Q: What surface of the target does this antibody cover?

A: It lies across neighbouring helices and their adjoining loops on a BolA/IbaG family iron-sulfur metabolism protein from Sphingomonadales. All structures and binding outcomes here are computer predictions, not measurements.

Q: The target sequence is: MTVAQEMETLLKGAFAPSKLEIINDSAKHSGHSGDDGSGESHFTIVIESEHFSGVSRLNRQRKINGALGDIPGQRVHALAIKASAPDE

The starting antibody Fv is: VH: QVQLVQSGAEVKKPGASVKVSCKASGYTFTRHSMNWVRQAPRQGLEWMGMIDPEDGVTRYAQKFKDRVTMTRDTSTSTVYMELSSLRSEDTAVYYCARSPAVFPSPLGLDLWGQGTLVTVSS VL: DIVMTQTPLSLSVTPGQPASISCRSSESVVSKYGINFLYWYLHKPGQPPQLLIYLASNRLSGVPDRFSGSGSGTDFTLKISRVEAEDVGVYYCMQYYKLPVTFGGGTKVEIK

Predicted starting complex, target first:
């Protein structure tokens, strides 16, 4: 099970998103600080969910990081989050 | 190493209170809520409540809401559960268990402390 | 409160044989988006409970593939395709869809 597959399952469970894209950016950071050589160190998450309606950008990030448990910071070095609501 | 370490066993008299600690390490403390679950001898698992460590908001099972208080100390990454007005039926192993800081939590209770035996006897 | 009912109360299984545990909830634990907030735990003597299956059917990383979860709504099943000695303990289902969080009564699995 890849880290991306685990993140997909968790985010679908928590937010039932209408749009979800998990982009592996690890190759862009190969050999840089924070590269652990796993090929699963840097990701961008693009997610759209009704759960984000009326939720600030900061709190959307908090909810997403909460749903991912200890993946951010431990199994994934860097995580960029692009979170939107359908009404935006 | 990702772990939850609880305070040691306690022996209490009826009517007293007990305060159990749960120290988190190896993960970002504020990304998970902390839950308390107990198991009395020869019984199943019983959820008592939870606390969001970022803002301290608590949710208690109705059975315990008048006797339980959960608090946290973000500087030490520690959660506390205090149960007052103890009775003999409160004799149990008390576990802290984390969940992702969203509800409903997609991982449920994914990491548990070692348990703390609280014995209430006269 | 959502009542979780497990059957059977105990199983005695020959090593290498399958085991199946049923969990029924008194109310649906599926969200309007089709997500089942149902979890399976193994509680071995002297250890805390350990998560095996989350969201009804997903194995936690490190859990052997002989464990599988299935079901939806109110009826759920944990299957062990080949029971091994380390699988002995009490299995619990749990719902985390509505508060209070509730557990099934447990199913004791033994080797005969």
């Amino acid at each position: 099970m890849t880290v991306a597959q685990e993140m997909e399952t968790l985010l679908k469970g928590a937010f039932a998103p209408s749009k979800l894209e998990i982009i592996n950016d690890s190759a862009k950071h190969s050999g840089h600080s924070g590269d652990d050589g796993s090929g699963e160190s840097h990701f961008t998450i693009v997610i759209e969910s009704e759960h984000f309606s009326g939720v600030s950008r900061l709190n959307r990030q908090r909810k997403i990081n909460g749903a991912l448990g200890d993946i951010p910071g431990q199994r994934v070095h860097a995580l960029a989050i692009k979170a939107s609501a359908p009404d935006e | 190493q990702v772990q939850l370490v609880q305070s040691g066993a306690e022996v209490k008299k009826p009517g007293a209170s007990v305060k159990v600690s749960c120290k988190a390490s190896g993960y970002t403390f504020t990304r998970h809520s902390m839950n308390w679950v107990r198991q009395a001898p020869r019984q199943g698992l019983e959820w008592m409540g939870m606390i969001d460590p970022e803002d301290g908001v608590t949710r208690y099972a109705q059975k315990f809401k008048d006797r339980v208080t959960m608090t946290r100390d973000t500087s030490t990454s520690t959660v506390y559960m205090e149960l007052s007005s103890l009775r003999s039926e409160d004799t149990a192993v008390y576990y802290c268990a984390r969940s992702p800081a969203v509800f409903p939590s997609p991982l449920g209770l994914d990491l548990w402390g070692q348990g703390t035996l609280v014995t209430v006897s006269s | 409160d959502i009542v979780m009912t497990q059957t059977p109360l105990s199983l005695s299984v020959t090593p290498g044989q399958p085991a199946s545990i049923s969990c029924r909830s008194s109310e649906s634990v599926v969200s309007k988006y089709g997500i089942n907030f149902l979890y399976w735990y193994l509680h071995k003597p002297g250890q805390p409970p350990q998560l095996l299956i989350y969201l009804a059917s997903n194995r936690l990383s490190g859990v052997p593939d002989r464990f599988s979860g299935s079901g939806s709504g109110t009826d759920f099943t944990l299957k062990i395709s080949r029971v091994e000695a380390e699988d002995v303990g009490v299995y619990y289902c749990m719902q985390y869809y509505k508060l209070p969080v509730t557990f099934g009564g447990g199913t004791k699995v033994e080797i005969k």

I use H: and L: for its heavy and light chains, number each sequentially, and leave target residues unprefixed. What does H:R31Y in CDR-H1 do?

A: It brings a predicted gain and is carried forward. Arginine rests against N65 and hydrogen-bonds to the backbone of P72, whereas tyrosine lies against R62 and N65. Elsewhere, H:P100 picks up G66, while H:H32 loses G69 and H:V102 loses K63. The benefit may come from contacting R62 while removing a positive charge near it.

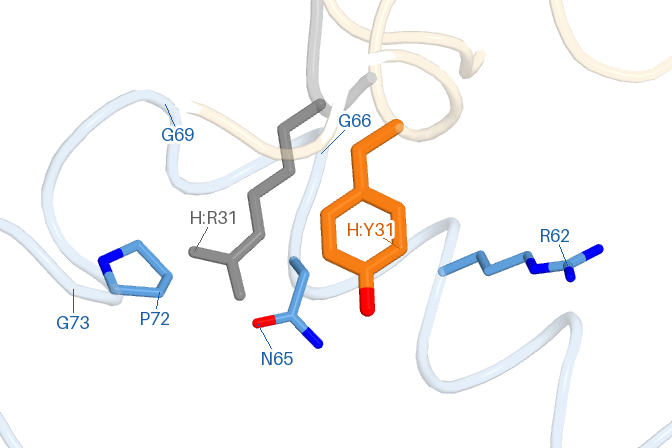
H:R31Y near R62, N65 and P72, with the old side chain gray, the new one orange and target residues blue. Only one of the repeated predictions is pictured each time, with dashes for its possible hydrogen bonds; the text goes by what most predictions agree on, which may be fewer bonds.

Q: What about H:P106L in CDR-H3?

A: That swap causes a large predicted loss. Proline nestles against L10, A14 and A67, a nonpolar patch spanning the helices. The leucine variant cannot be placed reliably, so a need for proline's compact, rigid ring is only an inference.

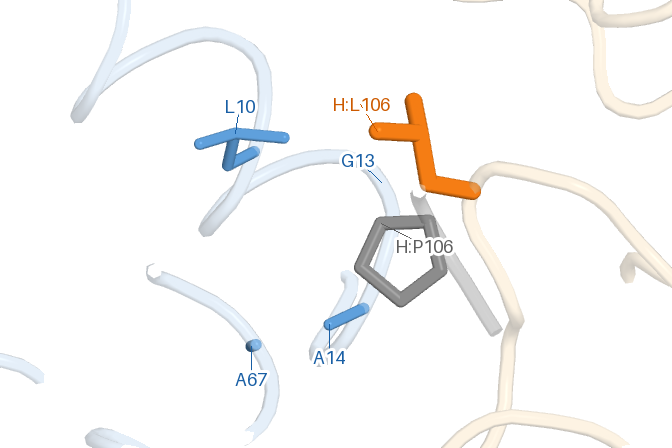
H:P106L beside target residues L10, A14 and A67.

Q: How does H:Y31N compare with the best design so far?

A: Predicted binding is about level, and tyrosine stays. Asparagine keeps the R62 contact but not N65, while H:V102 shifts from A67 to K63. This suggests that a neutral residue touching R62 matters more than an aromatic ring.

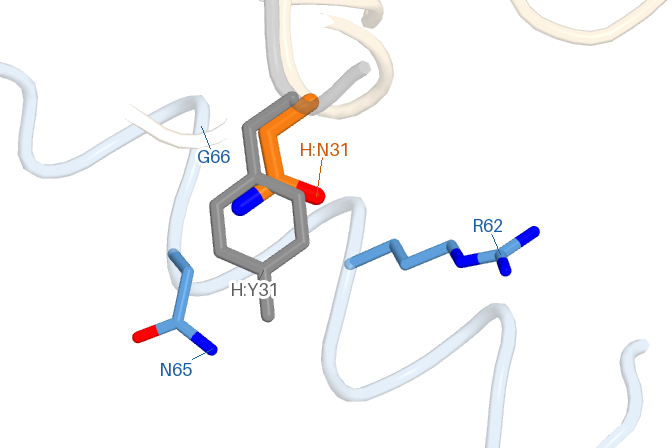
H:Y31N with target residues R62, N65 and G66.

Q: And L:N58S in CDR-L2?

A: The prediction hardly moves, so the swap is left behind. Asparagine only grazes M1 and T9, and serine just brushes T9, so there is probably little at stake.

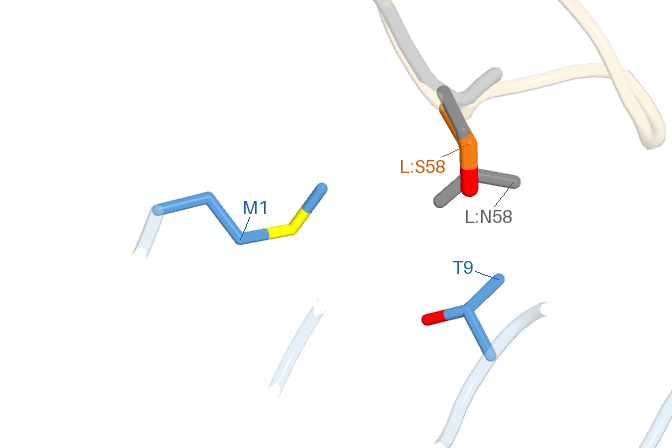
L:N58S near target residues M1 and T9.

Q: What happens with H:E54D in CDR-H2?

A: It is a near tie in predicted binding, and glutamate remains. Either acid forms a salt bridge with R62, so the shorter reach seems tolerable. H:V102 again trades A67 for K63.

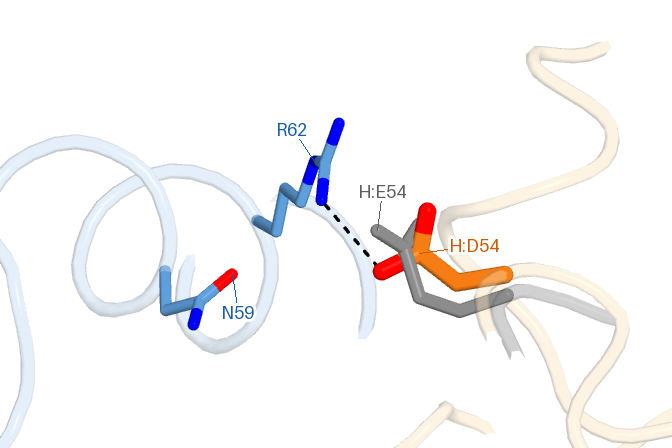
H:E54D alongside target residues N59 and R62.

Q: How does H:H32F in CDR-H1 fare?

A: A predicted gain makes this variant the best design so far. Histidine touches G66, while phenylalanine covers both G66 and G69. Glycines leave the backbone exposed, and a larger, nonpolar ring plausibly lies well on that shallow surface.

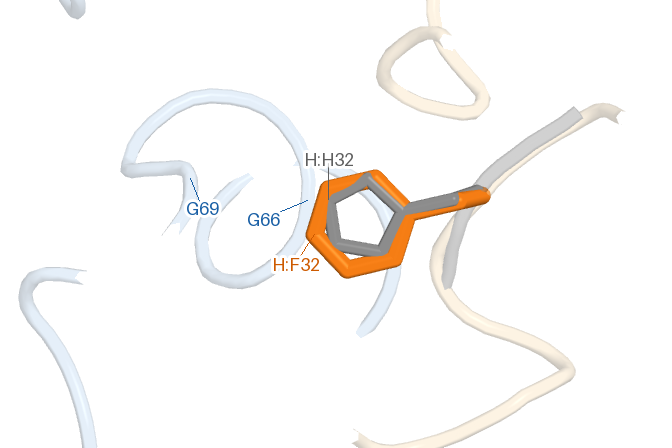
H:H32F with target residues G66 and G69.

Q: What does H:P100E do in CDR-H3?

A: The result is a large predicted loss. Proline sits against G66 and A67, but the model finds no dependable arrangement with glutamate. A long, charged side chain may be hard to accommodate against such small, uncharged residues.

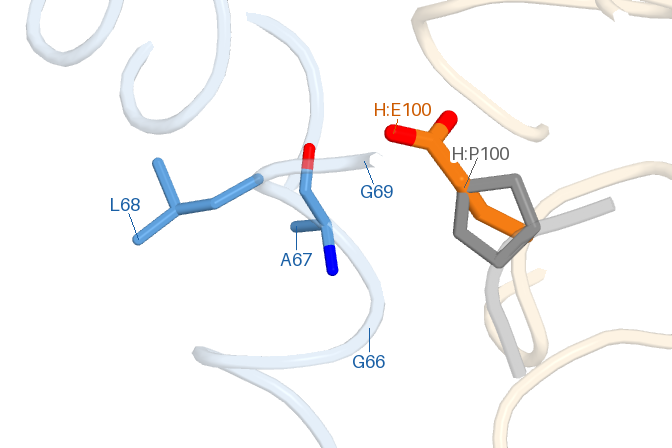
H:P100E near target residues G66, A67 and G69.

Q: And H:D52E in CDR-H2?

A: Predicted binding is essentially unchanged, so aspartate is retained. It forms a salt bridge with R62, whereas glutamate makes no lasting contact with the target. The contacts do not explain why losing that bridge costs so little.

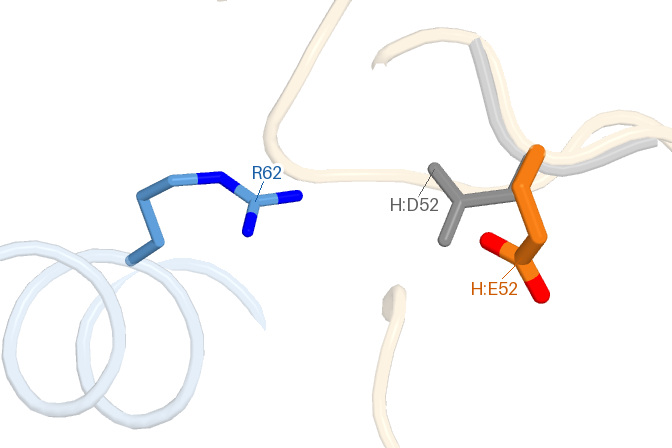
H:D52E beside target residue R62.

Q: What about H:R98Q, at the base of CDR-H3?

A: Here the predicted loss is large. Arginine pairs with D70 in a salt bridge, and neutral glutamine has no stable hold on the target. H:V2 also loses its contact with D70. Although a close approach between the like charges of H:D110 and D70 disappears too, that apparently cannot make up for the missing bridge.

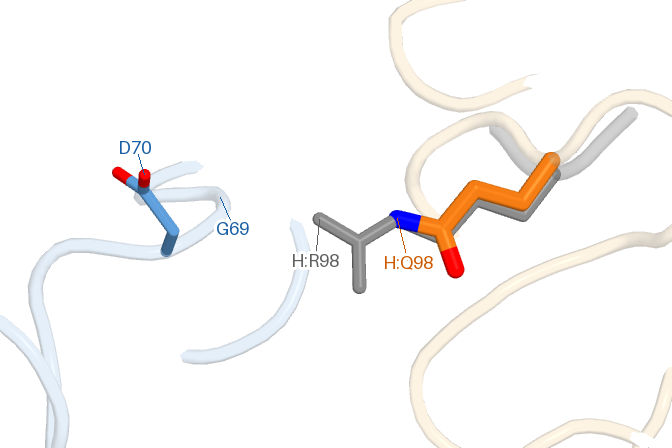
H:R98Q with target residues G69 and D70.

Q: How does H:L107K, farther along that loop, turn out?

A: It produces a large predicted loss. Both side chains touch L10, and lysine even adds a salt bridge to E6, though H:V2 loses Q74. Placing a charge against nonpolar L10 probably costs more in lost hydration than the bridge repays.

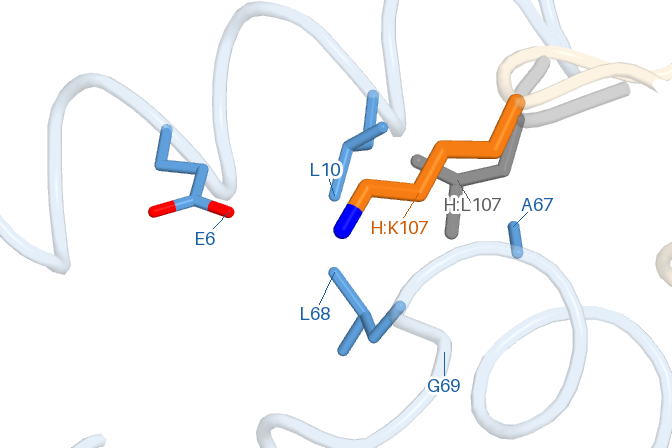
H:L107K near target residues E6, L10 and A67.

Q: What comes of H:P100N?

A: A predicted loss, though milder than with glutamate. Asparagine keeps proline's contacts with G66 and A67 and adds a hydrogen bond to the G66 backbone, so the contacts alone do not explain it. Both replacements are polar and more flexible, suggesting that proline's nonpolar ring or its hold on the loop's shape matters.

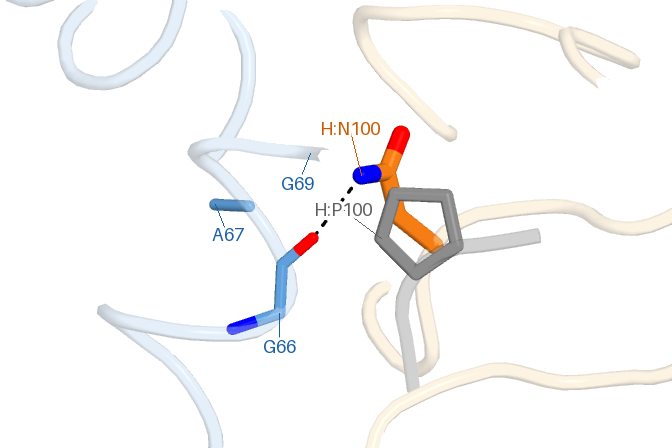
H:P100N alongside target residues G66, A67 and G69.

Q: And H:P106L again, now with H:F32 present?

A: Once more the model predicts a large loss. Proline's fit against L10, A14 and A67 gives way to an uncertain binding arrangement. The change in CDR-H1 does not appear to make this position more forgiving.

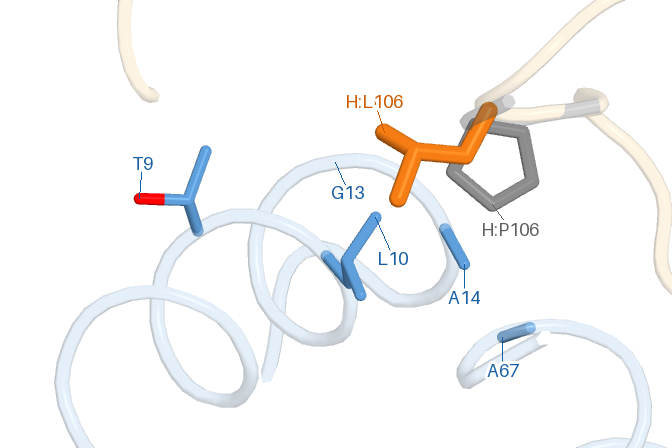
H:P106L among target residues T9, L10, G13, A14 and A67.

Q: What does L:Y33R in CDR-L1 do?

A: It leaves predicted binding much the same and is not kept. Both residues lean on A16, and arginine adds hydrogen bonds to the backbone of A16 and P17. Those bonds may merely replace ones made with water.

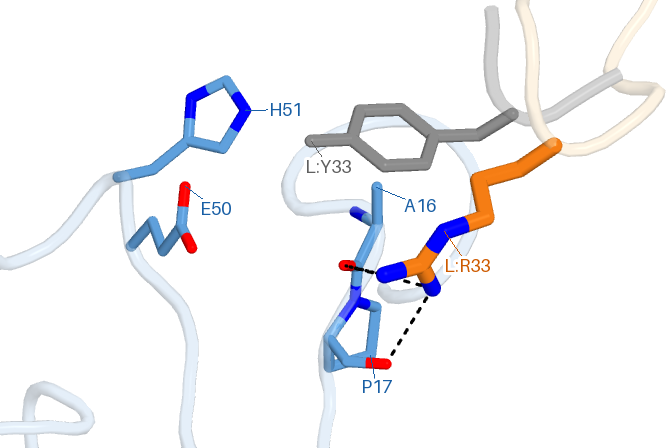
L:Y33R near target residues A16, P17, E50 and H51.

Q: How about H:A101V in CDR-H3?

A: This swap earns a predicted gain and joins the best design so far. Alanine scarcely reaches R62 and K63, while valine presses against both. Its extra methyl groups plausibly fill space beside the hydrocarbon stems of those charged residues.

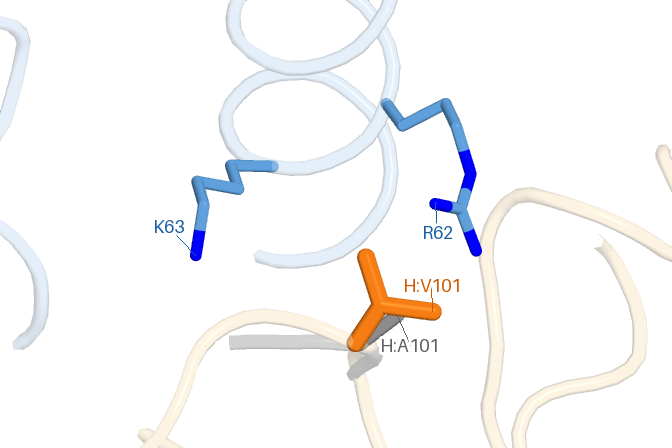
H:A101V with target residues R62 and K63.

Q: And H:V101N at the same position?

A: Compared with valine, it is a predicted loss. Asparagine loses R62 and only skims K63. The contacts around R62 also rearrange: H:T30 loses its backbone hydrogen bond, H:D52 loses its salt bridge, and H:E54 exchanges packing for a salt bridge. Since asparagine is similar in size to valine, nonpolar character and shape seem to matter as well as bulk.

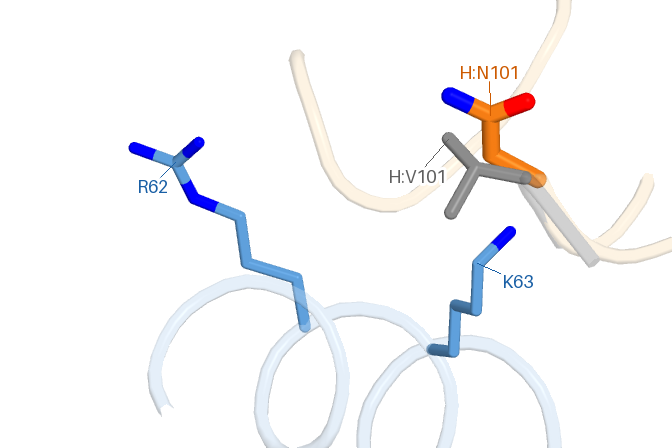
H:V101N beside target residues R62 and K63.

Q: Which design comes out best overall?

A: The one carrying H:R31Y/H:H32F/H:A101V. It shows a large predicted gain over the start, and its interface is modelled with confidence.

Its sequence is: VH: QVQLVQSGAEVKKPGASVKVSCKASGYTFTYFSMNWVRQAPRQGLEWMGMIDPEDGVTRYAQKFKDRVTMTRDTSTSTVYMELSSLRSEDTAVYYCARSPVVFPSPLGLDLWGQGTLVTVSS VL: DIVMTQTPLSLSVTPGQPASISCRSSESVVSKYGINFLYWYLHKPGQPPQLLIYLASNRLSGVPDRFSGSGSGTDFTLKISRVEAEDVGVYYCMQYYKLPVTFGGGTKVEIK

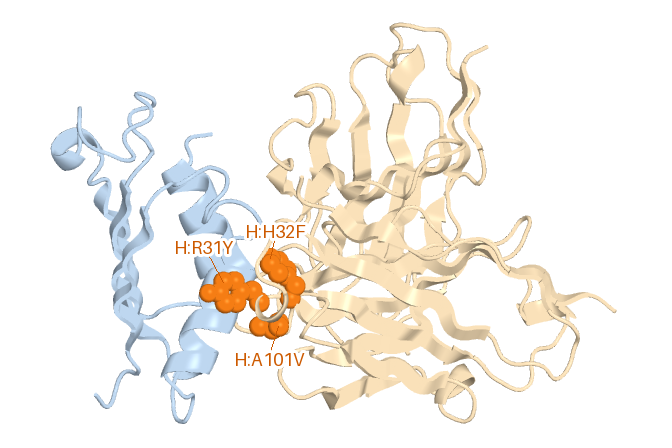
The whole final complex, with the target pale blue, the binder pale orange and the side chains of H:R31Y/H:H32F/H:A101V as orange spheres.

Q: What does this target want from a binder?

A: The predictions favor a largely nonpolar CDR-H3 surface against the helices: proline at H:100 on G66 and A67, valine at H:101 against R62 and K63, proline at H:106 on L10, A14 and A67, and leucine at H:107 on L10. Around that core, they favor arginine at H:98 to pair with D70, phenylalanine at H:32 over G66 and G69, and a neutral residue such as tyrosine or asparagine at H:31.

Acid length at H:52 and H:54 makes little predicted difference, as do the swaps at L:33 and L:58. The predictions argue against replacing either of those prolines, removing the partner of D70, or putting polar or charged side chains into the nonpolar core, even when they offer a new hydrogen bond or salt bridge.